A phenylalanine lies exposed on a strand of the target, a translation elongation factor EFTu-like domain-containing protein. Nearby are glycines, which have no side chains to cover the sheet, and a mixture of polar and aliphatic residues. The binder is a nanobody, and numbering runs sequentially along each chain, without an antibody scheme.

The target sequence is: MPELLVGTVSDYFAHPGVAGIDLIDQLKVGDTIRIEGHTTDFEQEVNSIQINHANLTEAKAGDSVGIRVCDRVRPGDMVYKVT

The starting nanobody is: EVQLVESGGGLVQPGGSLRLSCAASGFSFSGSPFIHWVRRAPGKGEELVARIHPRFGVTYYADSVKGRFTISADISKNTAYLQMNSLRVEDTAVYYCARLRWGYIDDHFVLVESHWGQGTLVTVSS

Every structure and binding outcome here comes from computation, not from experiment.

At the start, the binder's CDR3 sets Y104 and F109 against that phenylalanine, target F13, while its W102 rests on target N52 and S64. CDR1 meets target T8 and D22, and CDR2 covers a largely nonpolar patch around target I24. Each mutant is made from the current lead, the best design so far, and compared with it.

The first mutant carries F109Y in CDR3. The original ring lies against target F13, G20, Q50, S64, V65 and G66, and its backbone hydrogen-bonds to target Q50, N52 and H53. Set against the starting design, the mutant is indistinguishable in predicted binding and is not kept. Tyrosine covers the same residues, suggesting room for its hydroxyl. The backbone bond to target H53 is lost, while binder V110 gains contact with target N52.

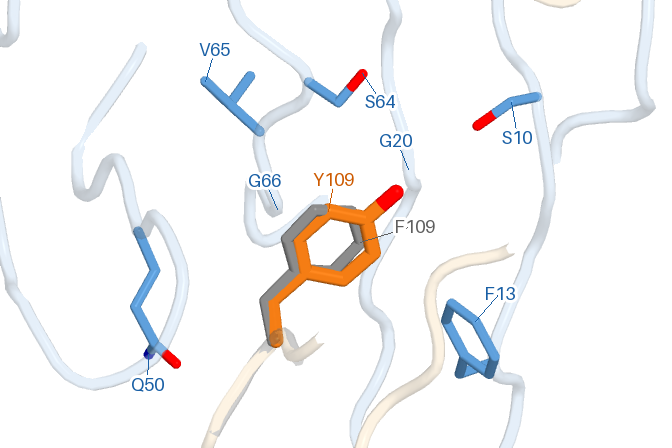
F109Y is shown among target S10, F13, G20, Q50, S64, V65 and G66, with the old side chain gray, the new one orange and target residues blue. Only one of the repeated predictions is pictured each time, with dashes for its possible hydrogen bonds; the text counts only contacts that most of the models share.

The next mutant pairs R101H with V110Y in CDR3, where the arginine grazes target D11 and the valine rests on target H53. With these changes, the modelled complex seems more loosely bound. The mutant cannot be placed reliably on the target, and the effect of removing a charge cannot be separated from that of adding a bulky ring.

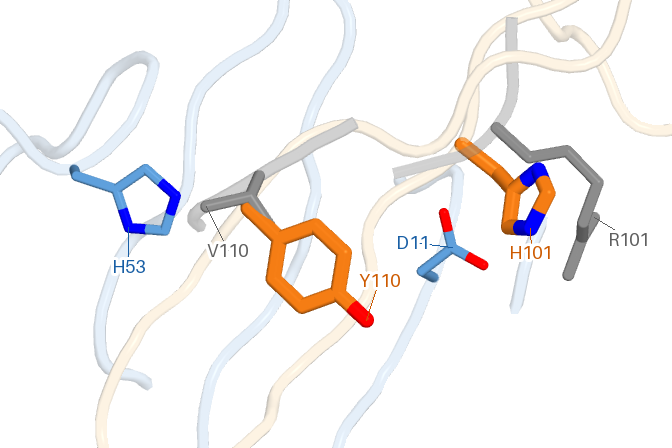
R101H and V110Y appear with target D11 and H53.

D107E lengthens an acidic CDR3 residue whose backbone hydrogen-bonds to target Q50. Predicted binding holds, and the lead is unchanged. Glutamate makes the same bond, and a contact made by the main chain probably depends little on an extra methylene in the side chain.

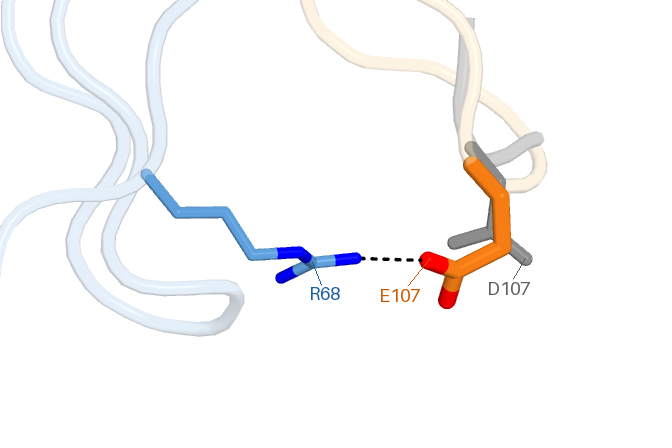
D107E is drawn near target R68.

R51K and Y104R alter two loops together. In CDR2, R51 touches target G62 and hydrogen-bonds to its backbone, while in CDR3, Y104 lies against target F13, P16 and V18. This mutant is predicted to be a weaker binder than the current lead, and its new contacts are uncertain. A charged arginine may suit that nonpolar surface poorly, though the shorter lysine could also contribute.

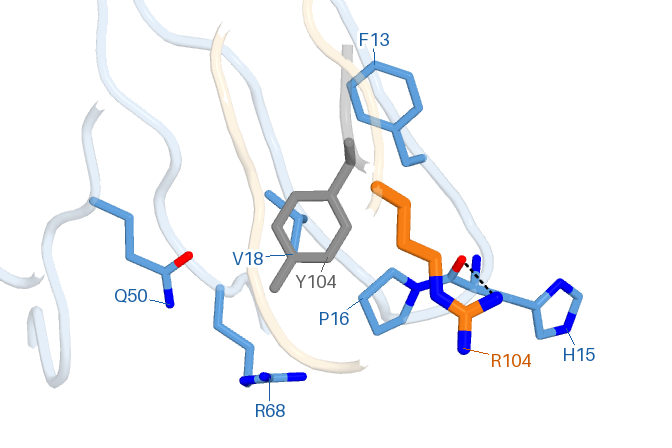
Y104R is shown with target F13, H15, P16, V18, Q50 and R68.

V110N puts a polar amide in place of the valine that leans on target H53. Here, computed binding gets worse. No dependable arrangement of the complex emerges, so contacts cannot explain the loss. Asparagine favors different backbone shapes from valine and might unsettle the loop beside binder F109.

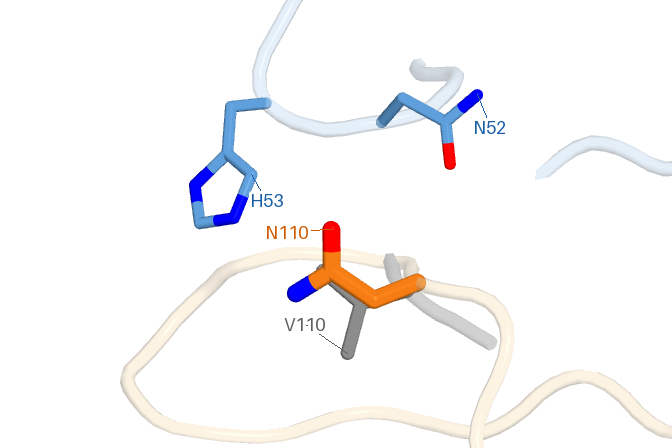
V110N appears beside target N52 and H53.

P33V replaces a CDR1 proline that only brushes target D22. Set against the current lead, the mutant is far superior in predicted binding, and it becomes the new lead. The backbone of V33 now hydrogen-bonds to target D22. Its neighbor, binder S32, gains hydrogen bonds to the side chain and backbone of target T8, along with contact to target S10. Proline lacks an amide hydrogen and restricts the main chain, so removing it probably both supplies a donor and lets the loop settle against the strands. The benefit may owe more to losing proline than to gaining valine.

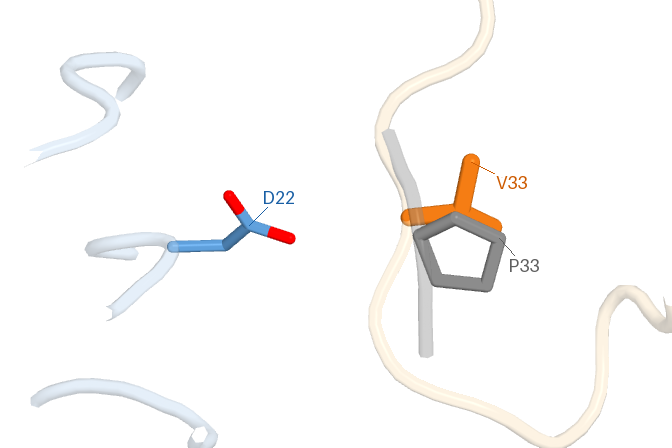
P33V is shown with target D22.

F109Q and V110S make two adjacent CDR3 residues polar, replacing the ring that spans target F13 and G66 and the valine on target H53. With both, the modelled complex seems much more loosely bound. Neither new residue keeps a stable contact, and the binder shifts. Its R101 forms a salt bridge with target D11 and its G103 bonds to target N52, but its Y104 leaves target P16. The new polar contacts apparently cannot repay the lost packing, although the cost cannot be assigned to either change alone.

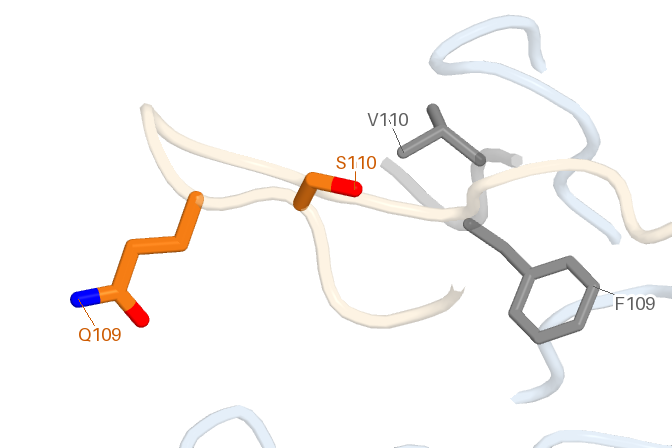
F109Q and V110S are shown with the old binder laid onto the new pose.

W102L exchanges the CDR3 tryptophan, which in the current lead touches target N52 and S64 and hydrogen-bonds to the latter. Predicted binding worsens sharply, and the mutant finds no well-defined position. Leucine is hydrophobic too, so the loss suggests a need for the indole's broad, flat face and perhaps its hydrogen-bond donor.

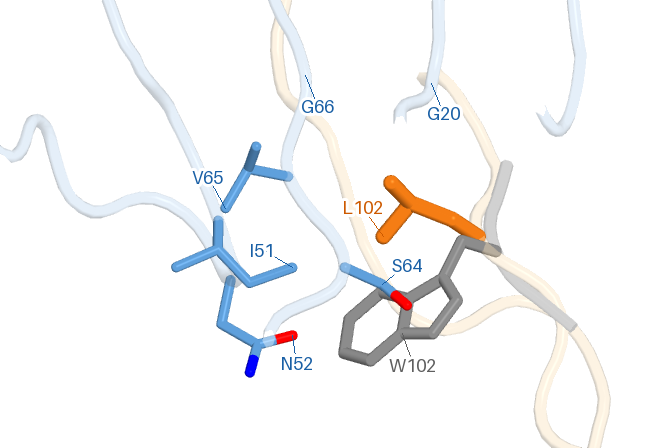
W102L is drawn among target G20, I51, N52, S64, V65 and G66.

F109Y returns, now in a binder carrying V33. The phenylalanine still covers the surface from target F13 and G20 to Q50 and G66. This time the mutant is predicted to be a stronger binder, and the change is carried forward. Tyrosine keeps most of the packing and the backbone bonds to target Q50 and N52. Binder W102 gains contact with target I51, and binder V110 with target N52, although the bonds from residue 109 to target H53 and from V33 to target D22 lapse. CDR3 may seat more snugly, but the contacts do not fully explain why a change that was neutral before helps in this background.

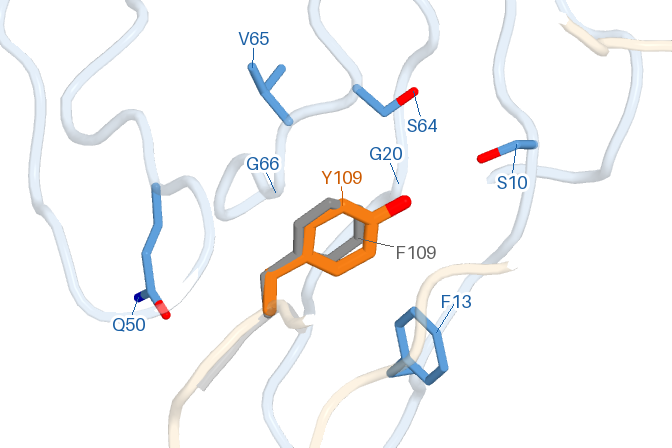
F109Y appears with target S10, F13, G20, Q50, S64, V65 and G66.

V110E introduces a charge where the valine now touches target N52 and H53. Computed binding stays where it was, and valine is retained. Glutamate trades the packing for a hydrogen bond to target H53, and binder V33 regains its bond to target D22. Since asparagine fared worse in an earlier lead, a polar residue here may be acceptable only if it can reach a partner.

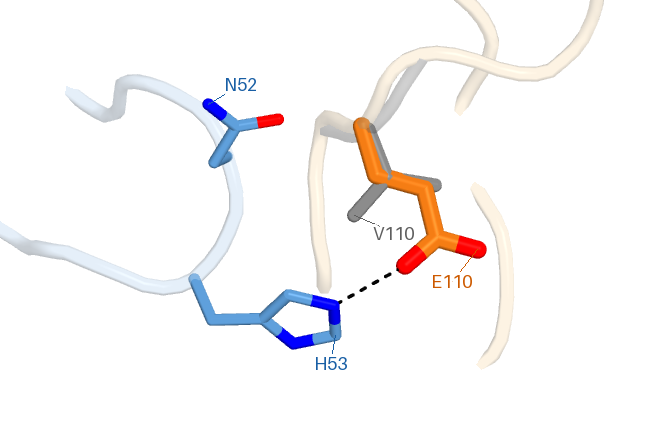
V110E is shown beside target N52 and H53.

S32T comes together with D107R. Binder S32 fits against target T8 and S10 and hydrogen-bonds to target T8 and D22, whereas binder D107 now hardly reaches target Q50. Compared with the current lead, the mutant is far inferior in predicted binding, with no trustworthy placement. Threonine's extra methyl may crowd the serine's network, or the reversed charge may be unwelcome near target R68. The pair does not distinguish these possibilities.

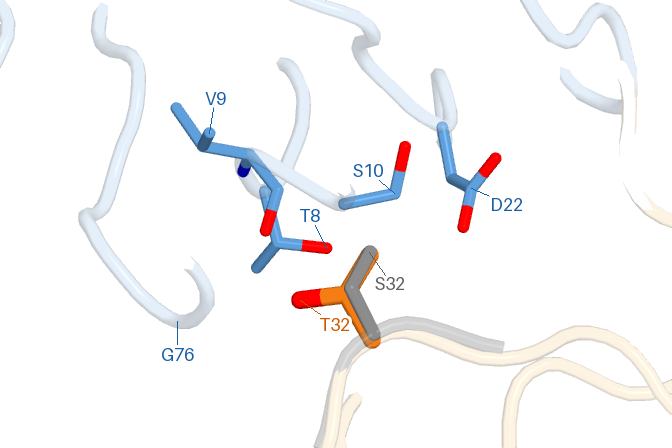
S32T is shown with target T8, V9, S10, D22 and G76, the mutant laid onto the earlier design's pose.

Y109S keeps a hydroxyl but removes the ring lying on target F13, G20, S64, V65 and G66. The modelled complex seems far more loosely bound. Serine makes no lasting contact, and the binder moves, its H108 leaving target H53 and its V110 leaving target N52. The salt bridge from binder R101 to target D11 appears again without rescuing the complex. This single change points to the ring as an anchor, probably because it can lie flat over the target's glycines.

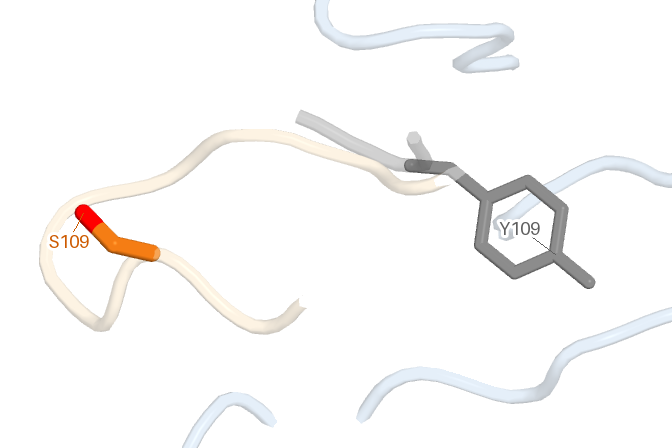
Y109S is shown with the old binder laid onto the new pose.

Y109P places proline at the same position, where tyrosine supplies both ring packing and backbone bonds to target Q50 and N52. Predicted binding worsens greatly, and no reliable complex results. Proline probably costs twice, since it cannot cover the same surface and has no amide hydrogen to offer the target.

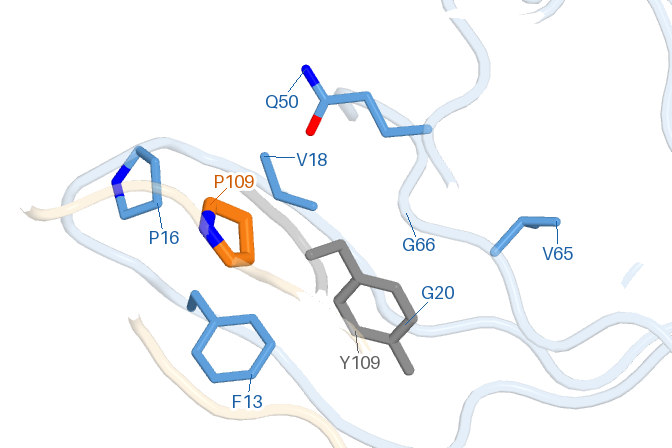
Y109P is drawn with target F13, P16, V18, G20, Q50, V65 and G66.

R51Q removes the charge from the CDR2 residue resting on target G62. The mutant is predicted to be an equally effective binder, so the lead keeps arginine. Glutamine touches the same glycine and hydrogen-bonds to its backbone. Elsewhere, binder V33 recovers its bond to target D22, while binder W102 loses target I51. A positive charge appears unnecessary at this position.

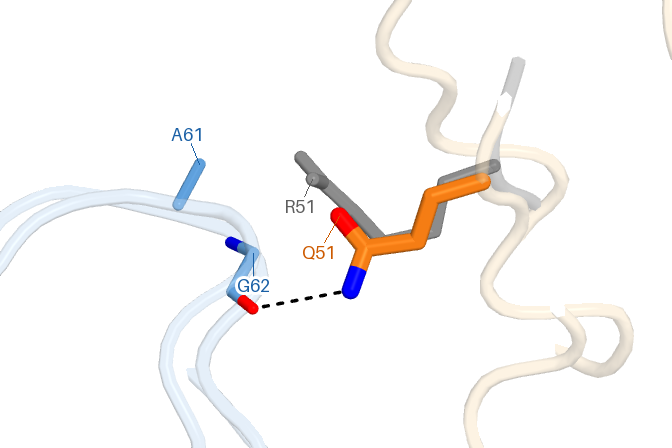
R51Q appears next to target A61 and G62.

R55Y is combined with Y104S. The CDR2 arginine hydrogen-bonds to the backbone of target G76, and the CDR3 tyrosine covers target F13, P16 and V18. For this pair, computed binding gets much worse, and the new contacts cannot be established. Both mutants that remove Y104 lose ground, which suggests that its ring matters, but each carries a second change that could be responsible.

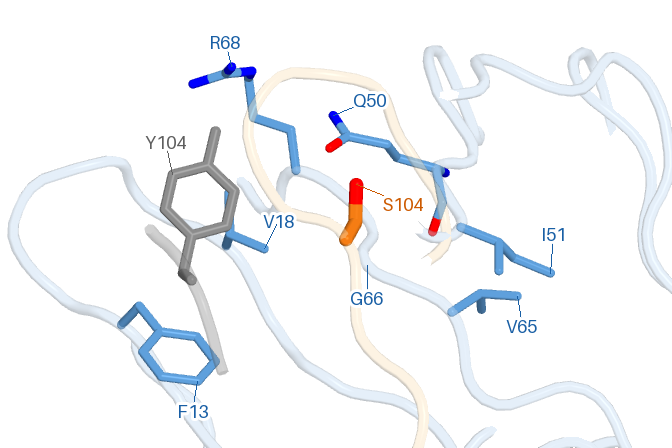
Y104S is shown with target F13, V18, Q50, I51, V65, G66 and R68, the mutant laid onto the earlier design's pose.

W102P replaces the tryptophan that now lies against target I51, N52 and S64. Set against the current lead, the mutant has far inferior predicted binding and no settled position. Proline may distort CDR3, but leucine also fared badly, so loss of the large aromatic surface is the simplest shared explanation.

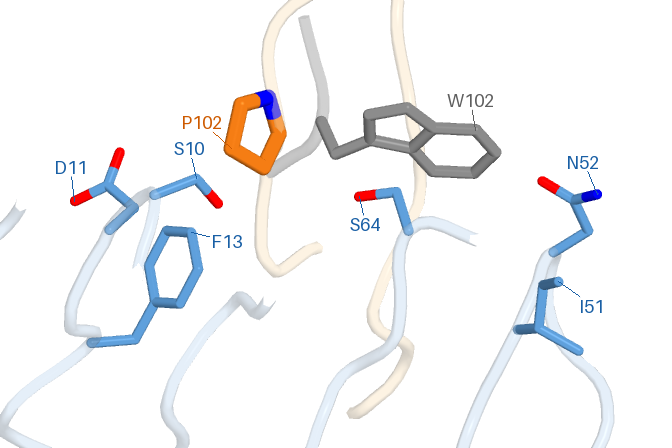
W102P is drawn among target S10, D11, F13, I51, N52 and S64.

F56L arrives with S114A. The CDR2 phenylalanine sits on target L5, T8, I24 and M78, while the CDR3 serine has no persistent contact with the target. The modelled complex seems more tightly bound, and both changes enter the lead. Leucine touches the same residues, binder H53 adds packing against target T8, and binder V33 bonds to target D22 again. A smaller, branched side chain may fit this mostly aliphatic patch better. Alanine makes no stable contact but could influence the loop indirectly, so neither change can take sole credit.

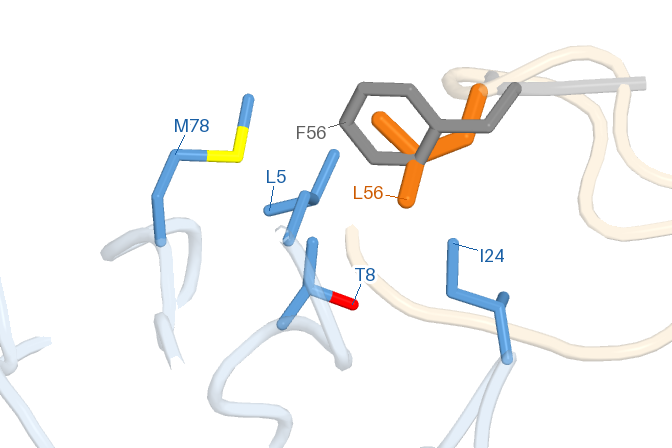
F56L is shown against target L5, T8, I24 and M78.

S32M puts a long, nonpolar side chain in place of the serine that touches target S10 and hydrogen-bonds to target T8 and D22. Predicted binding worsens severely. Methionine lies against target P75 instead, and the binder shifts. Its V33 and H53 lose their bonds to target D22 and T8, respectively, although its R51 gains bonds to the backbone of target L23 and G62. Methionine probably neither fits the serine's space nor replaces its hydroxyl.

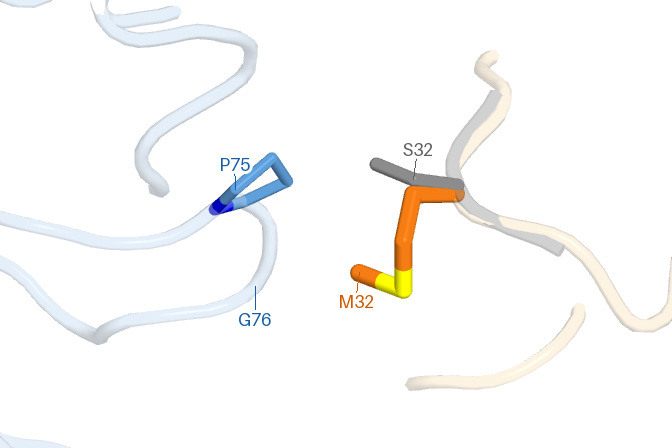
S32M is shown with target P75 and G76, the old binder laid onto the new pose.

The best design overall carries P33V, F56L, F109Y and S114A. It is predicted to bind far better than the starting nanobody, and its interface is modelled with confidence.

Its sequence is: EVQLVESGGGLVQPGGSLRLSCAASGFSFSGSVFIHWVRRAPGKGEELVARIHPRLGVTYYADSVKGRFTISADISKNTAYLQMNSLRVEDTAVYYCARLRWGYIDDHYVLVEAHWGQGTLVTVSS

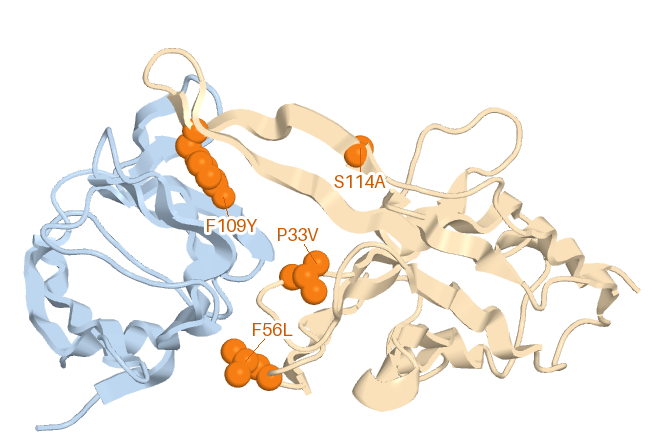
The whole final complex is shown with the target pale blue, the binder pale orange and the side chains that differ from the start as orange spheres.

The predictions favor a binder that brings aromatic side chains from CDR3 to the surface around target F13 and S64. Binder position 109 needs a ring, with tyrosine matching or bettering phenylalanine, and a backbone free to bond to target Q50 and N52. Position 102 favors tryptophan over leucine or proline. Tyrosine is worth keeping at 104, though the evidence comes only from paired changes.

In CDR1, the predictions favor a small serine at 32, bonded to target T8 and D22, followed by valine in place of proline at 33. In CDR2, they favor a hydrophobic residue at 56 over target L5, I24 and M78, with leucine doing well when accompanied by A114. There is more freedom at binder positions 51, 107 and 110, which accept glutamine, glutamate and glutamate, respectively, without predicted gain. The changes to avoid are proline at 102 or 109, a small polar residue at 109, bulk at 32 and asparagine at 110. In these models, new hydrogen bonds or salt bridges elsewhere do not make up for a lost aromatic anchor.